Designing a minibinder against phosphoenolpyruvate carboxykinase

A surface rich in methionine, leucine and aromatic side chains poses a chemical problem: a binder must cover its oily, uneven contours while also accommodating the polar groups scattered among them. The target here, a sequence from a Pseudomonadota phosphoenolpyruvate carboxykinase, spreads such a surface across strands, loops and helices. The binder is an 88-residue miniprotein that meets it with two helices.

Target sequence: MKLYGPDGSEMMTITAIEREGSMLVIKGKVFGAMPMTAKVRPSEVRKALGMMSWRTLLFALTLPFRR

Starting binder: SMLEEELEETSEKIALMAINLINLNGAISLVEKGKARFKKEGSSQDYIDYADALLRLLKKMRHNQAKKFLPVLKKYVALAKKRAAANS

Modelled complex:
Amino acid sequence: MKLYGPDGSEMMTITAIEREGSMLVIKGKVFGAMPMTAKVRPSEVRKALGMMSWRTLLFALTLPFRR
Amino acid sequence: SMLEEELEETSEKIALMAINLINLNGAISLVEKGKARFKKEGSSQDYIDYADALLRLLKKMRHNQAKKFLPVLKKYVALAKKRAAANS
Repeated sequence: MKLYGPDGSEMMTITAIEREGSMLVIKGKVFGAMPMTAKVRPSEVRKALGMMSWRTLLFALTLPFRR
Repeated sequence: SMLEEELEETSEKIALMAINLINLNGAISLVEKGKARFKKEGSSQDYIDYADALLRLLKKMRHNQAKKFLPVLKKYVALAKKRAAANS
């Protein structure tokens, strides 16, 4: 899975998303070369997503598909 | 050490920002598929116009998040190189 920059160039490749105990482990390569592994708590993910009002956005995304 | 702490903090920030971008890509894909379905089924132009407006918003959000992500990635690379130099 690749993530692209504002100019369309590759910034990061996600190579794995894994669960280790209570933690989410994300592995990837930065700029196609620098390996990175990070562990995050699911509560931190929920906080970050909640701050962006994803619930409201997802509701808006479903409106044209409802009868 | 401070360097290891800074690397850990930066990698955590990268992970959270990457998840946001992954979700934005998924949302854009969902709307693109819905728009394609509206066109195939001959749905009214109002549905297609709504999908286009939502795509513009989501793509602007993705662009802005990508702009914020880039300097954090550059910081991580610099810190990782600094650690490698210190260990050699």

All structures and effects on binding described here are computed rather than measured, and may be mistaken. Each variant is built from and compared with the reference, meaning the best design so far, which at first is the starting binder. Edits always refer to binder residues.

Variant 1. In simulations of the complex, Tyr47Met + Leu70Lys is predicted to bind about as favorably as the reference. Both positions lie in helix 2. Residue 47 only grazes target Pro64, whether as tyrosine or methionine. Lys70 rests against target Met11 and Phe31 just as leucine does, suggesting that the hydrocarbon stem of lysine can stand in for a nonpolar side chain here. Neither edit is kept.

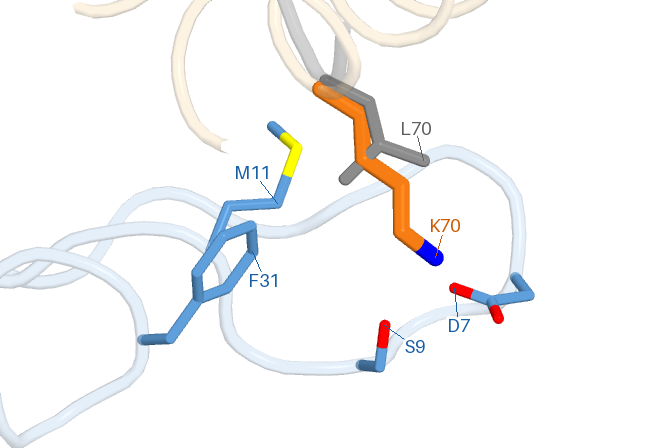
Leu70Lys, with the old side chain in gray, the new one in orange, and target Asp7, Ser9, Met11 and Phe31 in blue. The close-ups each come from a single predicted structure, whose polar contacts are dashed; the text counts only contacts that most of the models share.

Variant 2. Carrying Ala15Asp + Met61Gly + Leu73Val, the design is predicted to be a far weaker binder than the reference. Before the edits, Ala15 in helix 1 meets target Ile26, while in helix 2 Met61 meets target Leu57 and Leu73 covers target Met11, Val30 and Phe31. The variant cannot be placed reliably on the target, so its contacts are unknown. A charge facing a nonpolar residue, a helix-loosening glycine and a shorter side chain at 73 could each contribute. All are discarded.

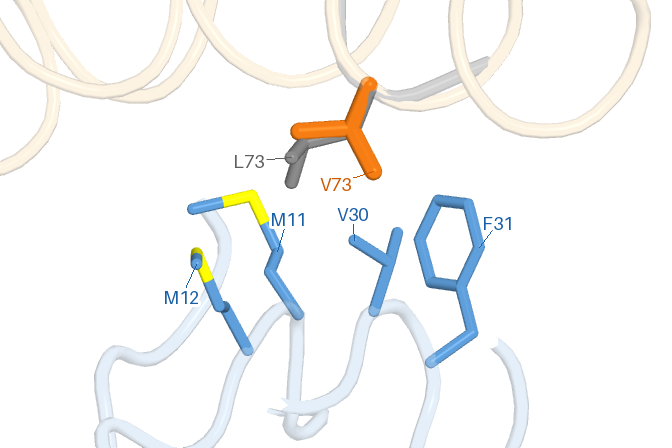
Leu73Val, with the variant superimposed on the reference pose, beside target Met11, Met12, Val30 and Phe31.

Variant 3. Glu12Lys, compared with the reference, is predicted to enhance affinity for the target. This helix 1 residue lies against target Val40 in both designs, but lysine adds a salt bridge to target Glu44. Reversing the charge probably helps because it supplies a partner for a nearby acid without giving up the nonpolar contact. This variant becomes the reference.

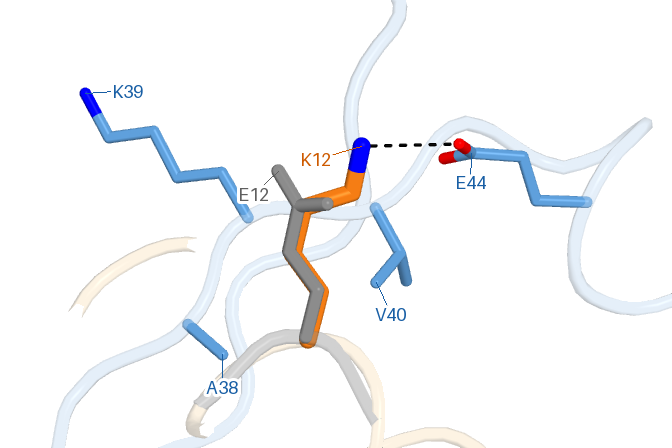
Glu12Lys with target Ala38, Lys39, Val40 and Glu44.

Variant 4. The prediction for Asn23Phe + His63Phe + Leu73Tyr is a large setback. In helix 1, Phe23 keeps the contact with target Trp54 and adds Leu49. In helix 2, residue 63 stays on target Pro6, while Tyr73 hydrogen-bonds to the backbone of target Met11 and Phe31 but stops packing against Phe31. Nearby, binder Phe69 loses target Leu3 and Met12, and binder Leu70 loses target Phe31. The new hydrogen bonds may not repay this disturbed packing, though no single edit can be blamed. The reference stands.

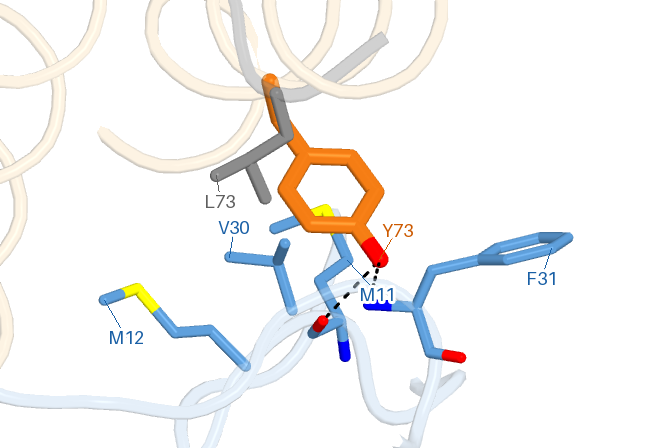
Leu73Tyr with target Met11, Met12, Val30 and Phe31.

Variant 5. In the modelled complex, Leu16Ala is predicted to bind less favorably than the reference. Leu16 extends from helix 1 among target Val40, Glu44, Val45 and Ala48, whereas alanine scarcely reaches Ala48. Binder Asn20 gains a hydrogen bond to the backbone of target Ala48, but this apparently cannot make up for the emptied space. Because the edit is made alone, it is good evidence that the bulk of Leu16 matters, and leucine stays.

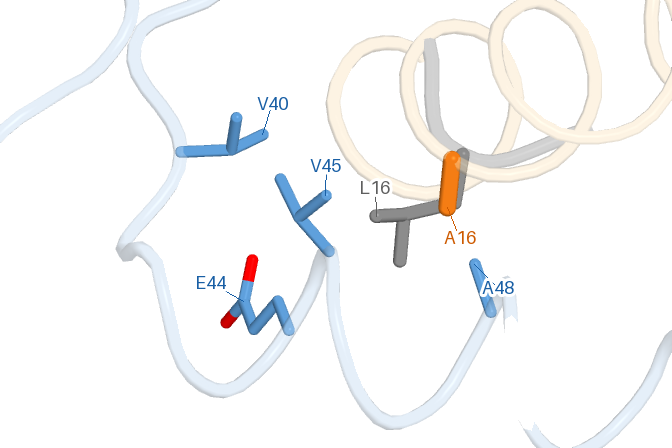
Leu16Ala with target Val40, Glu44, Val45 and Ala48.

Variant 6. With Leu16Gly + Phe69Ile, the binder is expected to be weaker than the reference. Gly16 only brushes target Val45 and Leu49. In helix 2, Phe69 spans target Leu3, Met11 and Met12, of which isoleucine retains only Met11. Contacts appear elsewhere, from binder Leu30 to target Thr62 and Arg66 and from binder Ala51 to target Phe65, but the lost packing seems to outweigh them. Both edits are dropped.

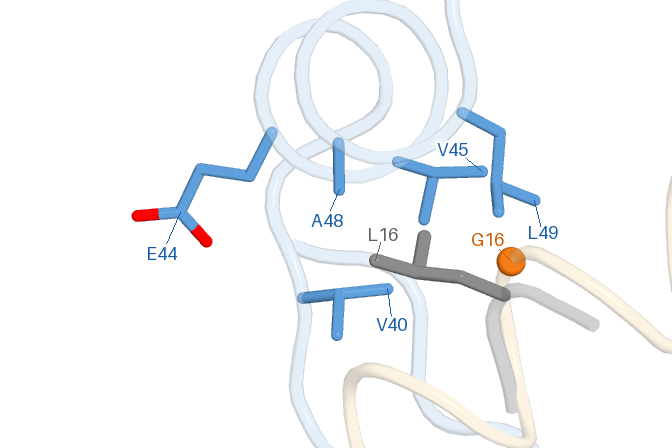
Leu16Gly with target Val40, Glu44, Val45, Ala48 and Leu49.

Variant 7. Leu58Tyr + Met61Tyr is predicted to preserve roughly the affinity of the reference. Both original helix 2 residues lean on target Leu57. Tyr58 instead lies against target Arg55 and hydrogen-bonds to its backbone, while Tyr61 meets target Met52 and Arg55. Binder Ile19, Val31 and Leu73 also pick up target Leu49, Phe59 and Met12, respectively. The new contacts may simply balance the old ones, and the reference is unchanged.

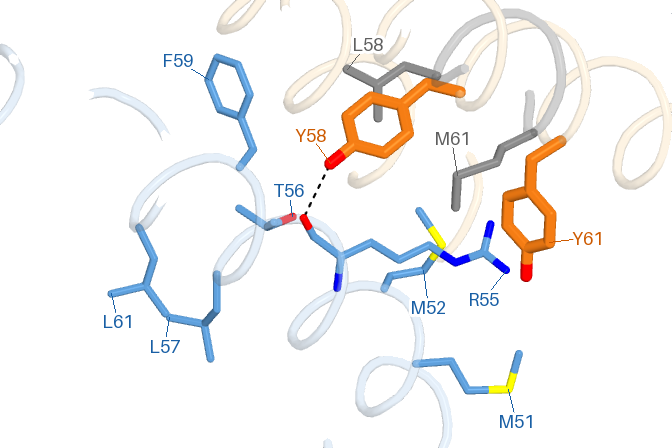
Leu58Tyr + Met61Tyr with target residues including Met52, Arg55, Leu57 and Phe59.

Variant 8. For Leu73Glu, the computed result is a setback. Glutamate reaches from helix 2 to the same target residues as leucine: Met11, Val30 and Phe31. The likely cost is taking a carboxylate out of water and placing it among nonpolar neighbors. Binder Lys12 also comes close to the like charge of target Arg41, although it gains packing against target Glu44, and binder Ala66 reaches target Pro6. Leu73 is retained.

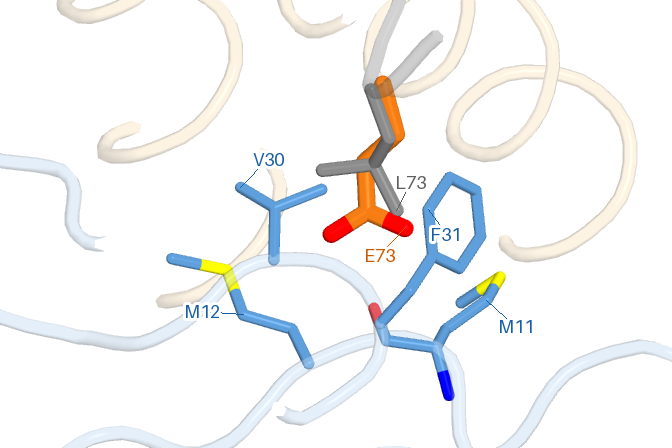
Leu73Glu with target Met11, Met12, Val30 and Phe31.

Variant 9. In simulations, Ala15Val + Asn23Val is predicted to bind less favorably than the reference. Both helix 1 positions touch more of the target: Val15 adds target Val40 to Ile26, and Val23 adds target Leu49 and Met52 to Trp54. However, binder Leu16 loses target Val40, and the salt bridge from binder Lys12 to target Glu44 breaks. Val15 may be crowding its neighbors, and valine's branching close to the backbone suits helices poorly. Neither edit goes forward.

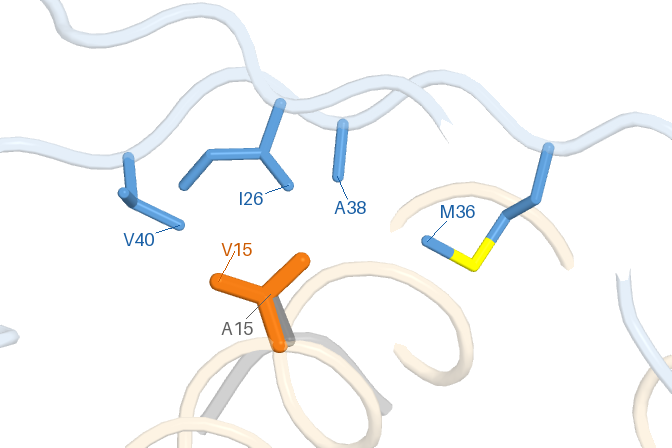
Ala15Val with target Ile26, Met36, Ala38 and Val40.

Variant 10. Carrying Leu58Ile, the design is expected to bind much like the reference. Either isomer rests on target Leu57 from helix 2, so this contact seems indifferent to where the side chain branches. The reference keeps its leucine.

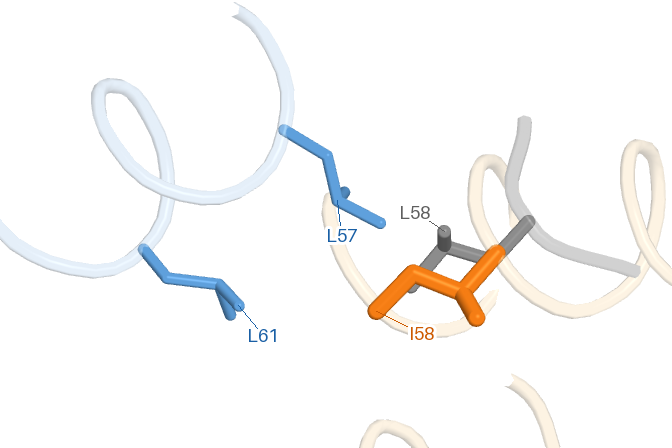
Leu58Ile with target Leu57 and Leu61.

Variant 11. Asn23Leu + Tyr47Ala + Leu70Arg is predicted to raise affinity above that of the reference. Leu23 replaces a polar amide beside target Trp54 and extends to target Leu49. Residue 47 has no lasting target contact before or after. Arg70 gives up target Phe31, keeps Met11 and hydrogen-bonds to Ser9, a natural arrangement for a side chain with a nonpolar stem and a polar tip. Positions 23 and 70 are both plausible sources of the gain, but their shares cannot be separated. All three edits join Lys12 in the new reference.

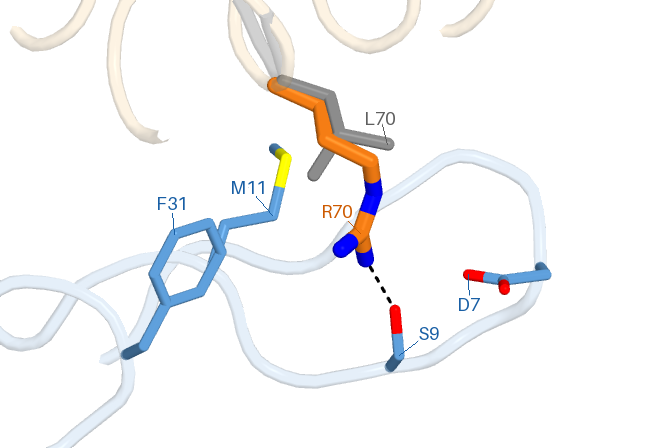
Leu70Arg with target Asp7, Ser9, Met11 and Phe31.

Variant 12. Lys81Glu comes out of the computation as a neutral change. Near the end of helix 2, either side chain only skims target Met34. Unlike the reversal at position 12, this one creates no salt bridge with the target, which may explain why it matters so little. It is not adopted.

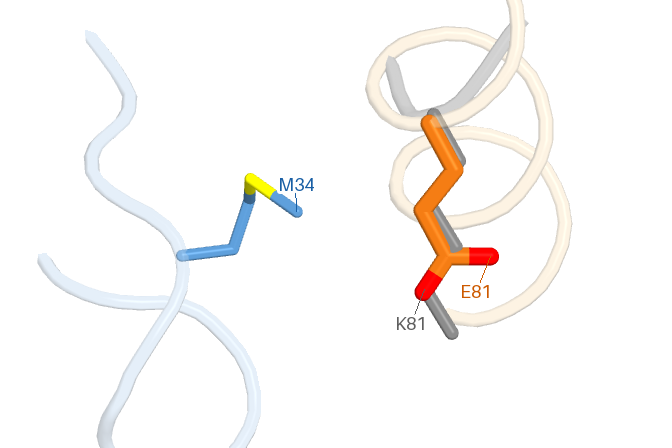
Lys81Glu with target Met34.

Variant 13. Modelled with the target, Leu23Ile + Arg70Glu + Leu73Phe is expected to bind less favorably than the reference. Ile23 holds target Leu49 but loses Trp54, a partner that binder Asn20 and Leu24 also lose. Glu70 touches target Pro6 and Met11, but forfeits the hydrogen bond to Ser9 and brings a negative charge close to target Asp7. Phe73 keeps leucine's target partners, Met11, Met12, Val30 and Phe31. The binder's Lys12 salt bridge also disappears. Repulsion and lost contacts could both be responsible, and the edits are set aside.

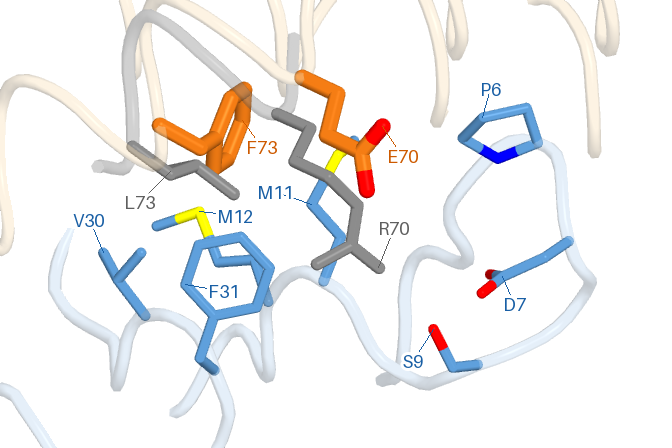
Arg70Glu + Leu73Phe with target residues including Asp7, Ser9, Met11, Val30 and Phe31.

Variant 14. With Leu16Tyr + Arg70Phe, the design is computed to be a weaker binder than the reference. Tyr16 meets the same target residues as leucine, yet binder Lys12 loses its salt bridge to target Glu44, perhaps because the ring needs more room. Phe70 covers target Met11 and Phe31 but cannot hydrogen-bond to Ser9. Either polar loss might account for the result, and neither edit is kept.

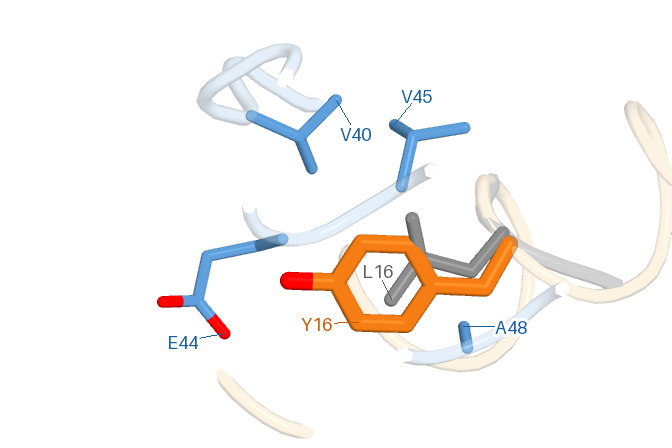
Leu16Tyr with target Val40, Glu44, Val45 and Ala48.

Variant 15. Leu23Met, compared with the reference, is predicted to leave affinity about the same. Methionine reaches from helix 1 to target Leu49 and Trp54 as leucine does, suggesting that a flexible nonpolar chain of similar size serves equally well. Leu23 remains.

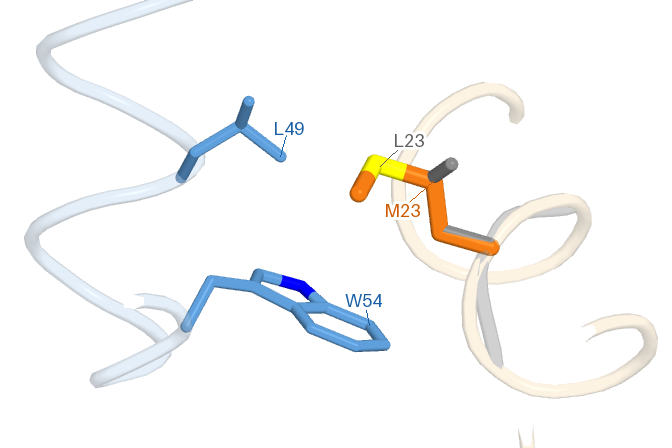
Leu23Met with target Leu49 and Trp54.

Variant 16. The prediction for Lys39Glu is a neutral change. This helix 1 position makes no persistent contact with the target in either form, so its charge presumably has little to act on. The reference keeps Lys39.

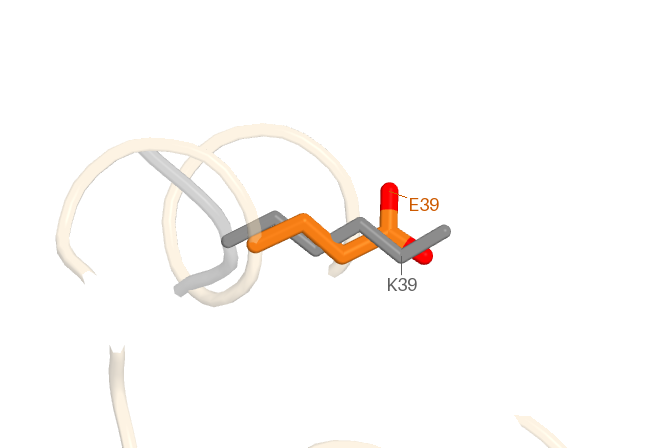
Lys39Glu, with no target residue near enough to be shown.

Variant 17. In simulations of the complex, Leu30Tyr + Val31Thr is predicted to bind more favorably than the reference. Leu30, in helix 1, has no stable hold on the target, whereas Tyr30 lies against target Leu61 and Phe65. Residue 31 remains at the fringe of target Leu61. Binder Ala27 gains target Leu61 and binder Asn20 hydrogen-bonds to the backbone of target Ala48, while binder Leu23 loses target Leu49. The ring's longer reach is a plausible explanation, although neither edit is tested alone. Both enter the reference.

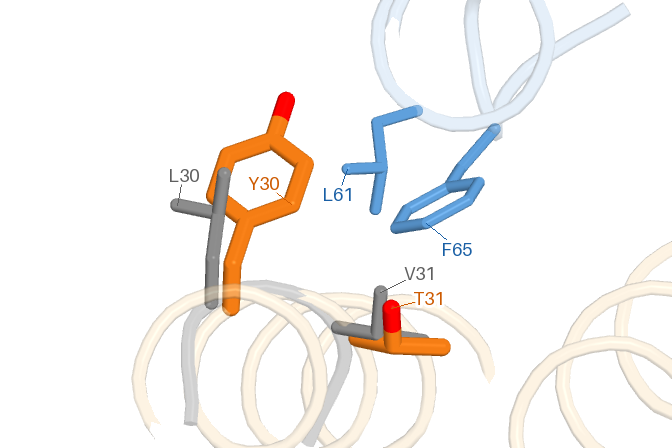
Leu30Tyr + Val31Thr with target Leu61 and Phe65.

Variant 18. Carrying Glu41Ala + Tyr50Phe + Ala66Phe, the binder is expected to be weaker than the reference. Residue 41, in helix 1, has no regular target partner either way. In helix 2, removing the Tyr50 hydroxyl removes a hydrogen bond to the backbone of target Ala60, and packing against target Leu63 goes too. Phe66 spreads beyond target Gly5 to Tyr4, Pro6 and Met11, but binder His63 loses target Pro6. The added coverage seems not to offset these losses, and the reference stands.

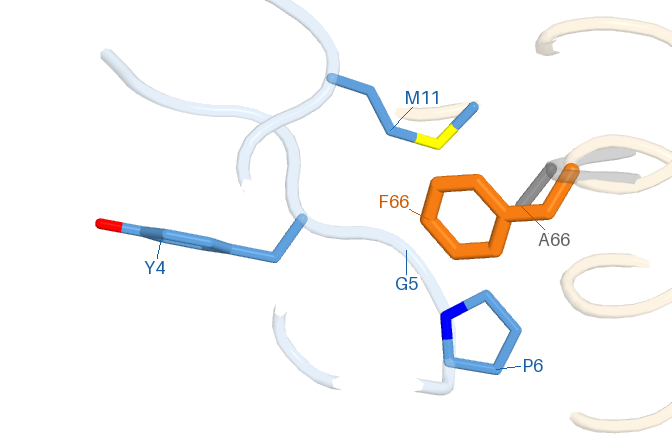
Ala66Phe with target Tyr4, Gly5, Pro6 and Met11.

The best design overall is variant 17, which carries Glu12Lys + Asn23Leu + Leu30Tyr + Val31Thr + Tyr47Ala + Leu70Arg. It is predicted to bind far better than the starting binder, and its interface is modelled with confidence.

Final binder: SMLEEELEETSKKIALMAINLILLNGAISYTEKGKARFKKEGSSQDAIDYADALLRLLKKMRHNQAKKFRPVLKKYVALAKKRAAANS

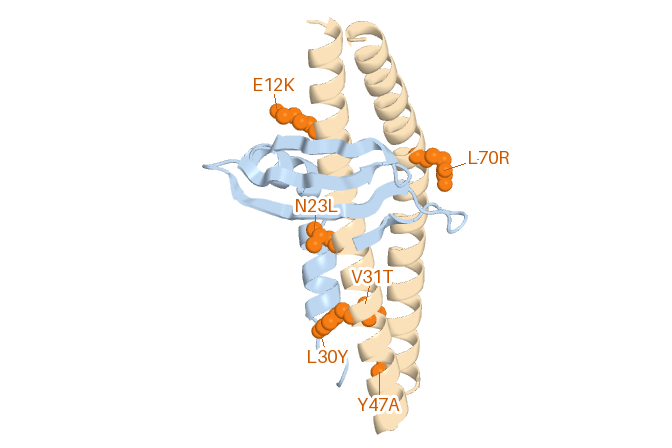
The final complex, with the target in pale blue, the binder in pale orange and the side chains that differ from the start as orange spheres.

The predictions favor a binder that covers this target with well-fitted nonpolar side chains and answers its polar groups at particular points. On helix 1, that means a small Ala15 facing target Ile26, Leu16 filling the space by target Val40 and Val45, and leucine or methionine at 23 against target Trp54. Tyr30, introduced with Thr31, extends the interface over target Leu61 and Phe65. On helix 2, Phe69 and Leu73 cover the patch around target Met11, while the unedited Tyr76 and Val77 continue across target Val30 and Met34.

Positive charge is favored where it meets a target acid. The clearest case is binder Lys12 with target Glu44. In the final model, binder Arg70 likewise pairs with target Asp7 and hydrogen-bonds to Ser9, although a variant with lysine there brings no predicted gain, so charge alone may not suffice. Binder Asn20 and Tyr50 supply hydrogen bonds to the target backbone, and binder positions 39, 47, 58 and 81 appear tolerant of the changes tried.

The predictions most directly disfavor shrinking binder Leu16 or putting an acid at 73. Evidence from combined edits also cautions against acids at 15 or 70, valine or isoleucine at 23, and aromatic rings at 16, 23, 66, 70 or 73. A larger side chain is best avoided where its new contacts come at the expense of its neighbors' packing or of the Lys12 salt bridge.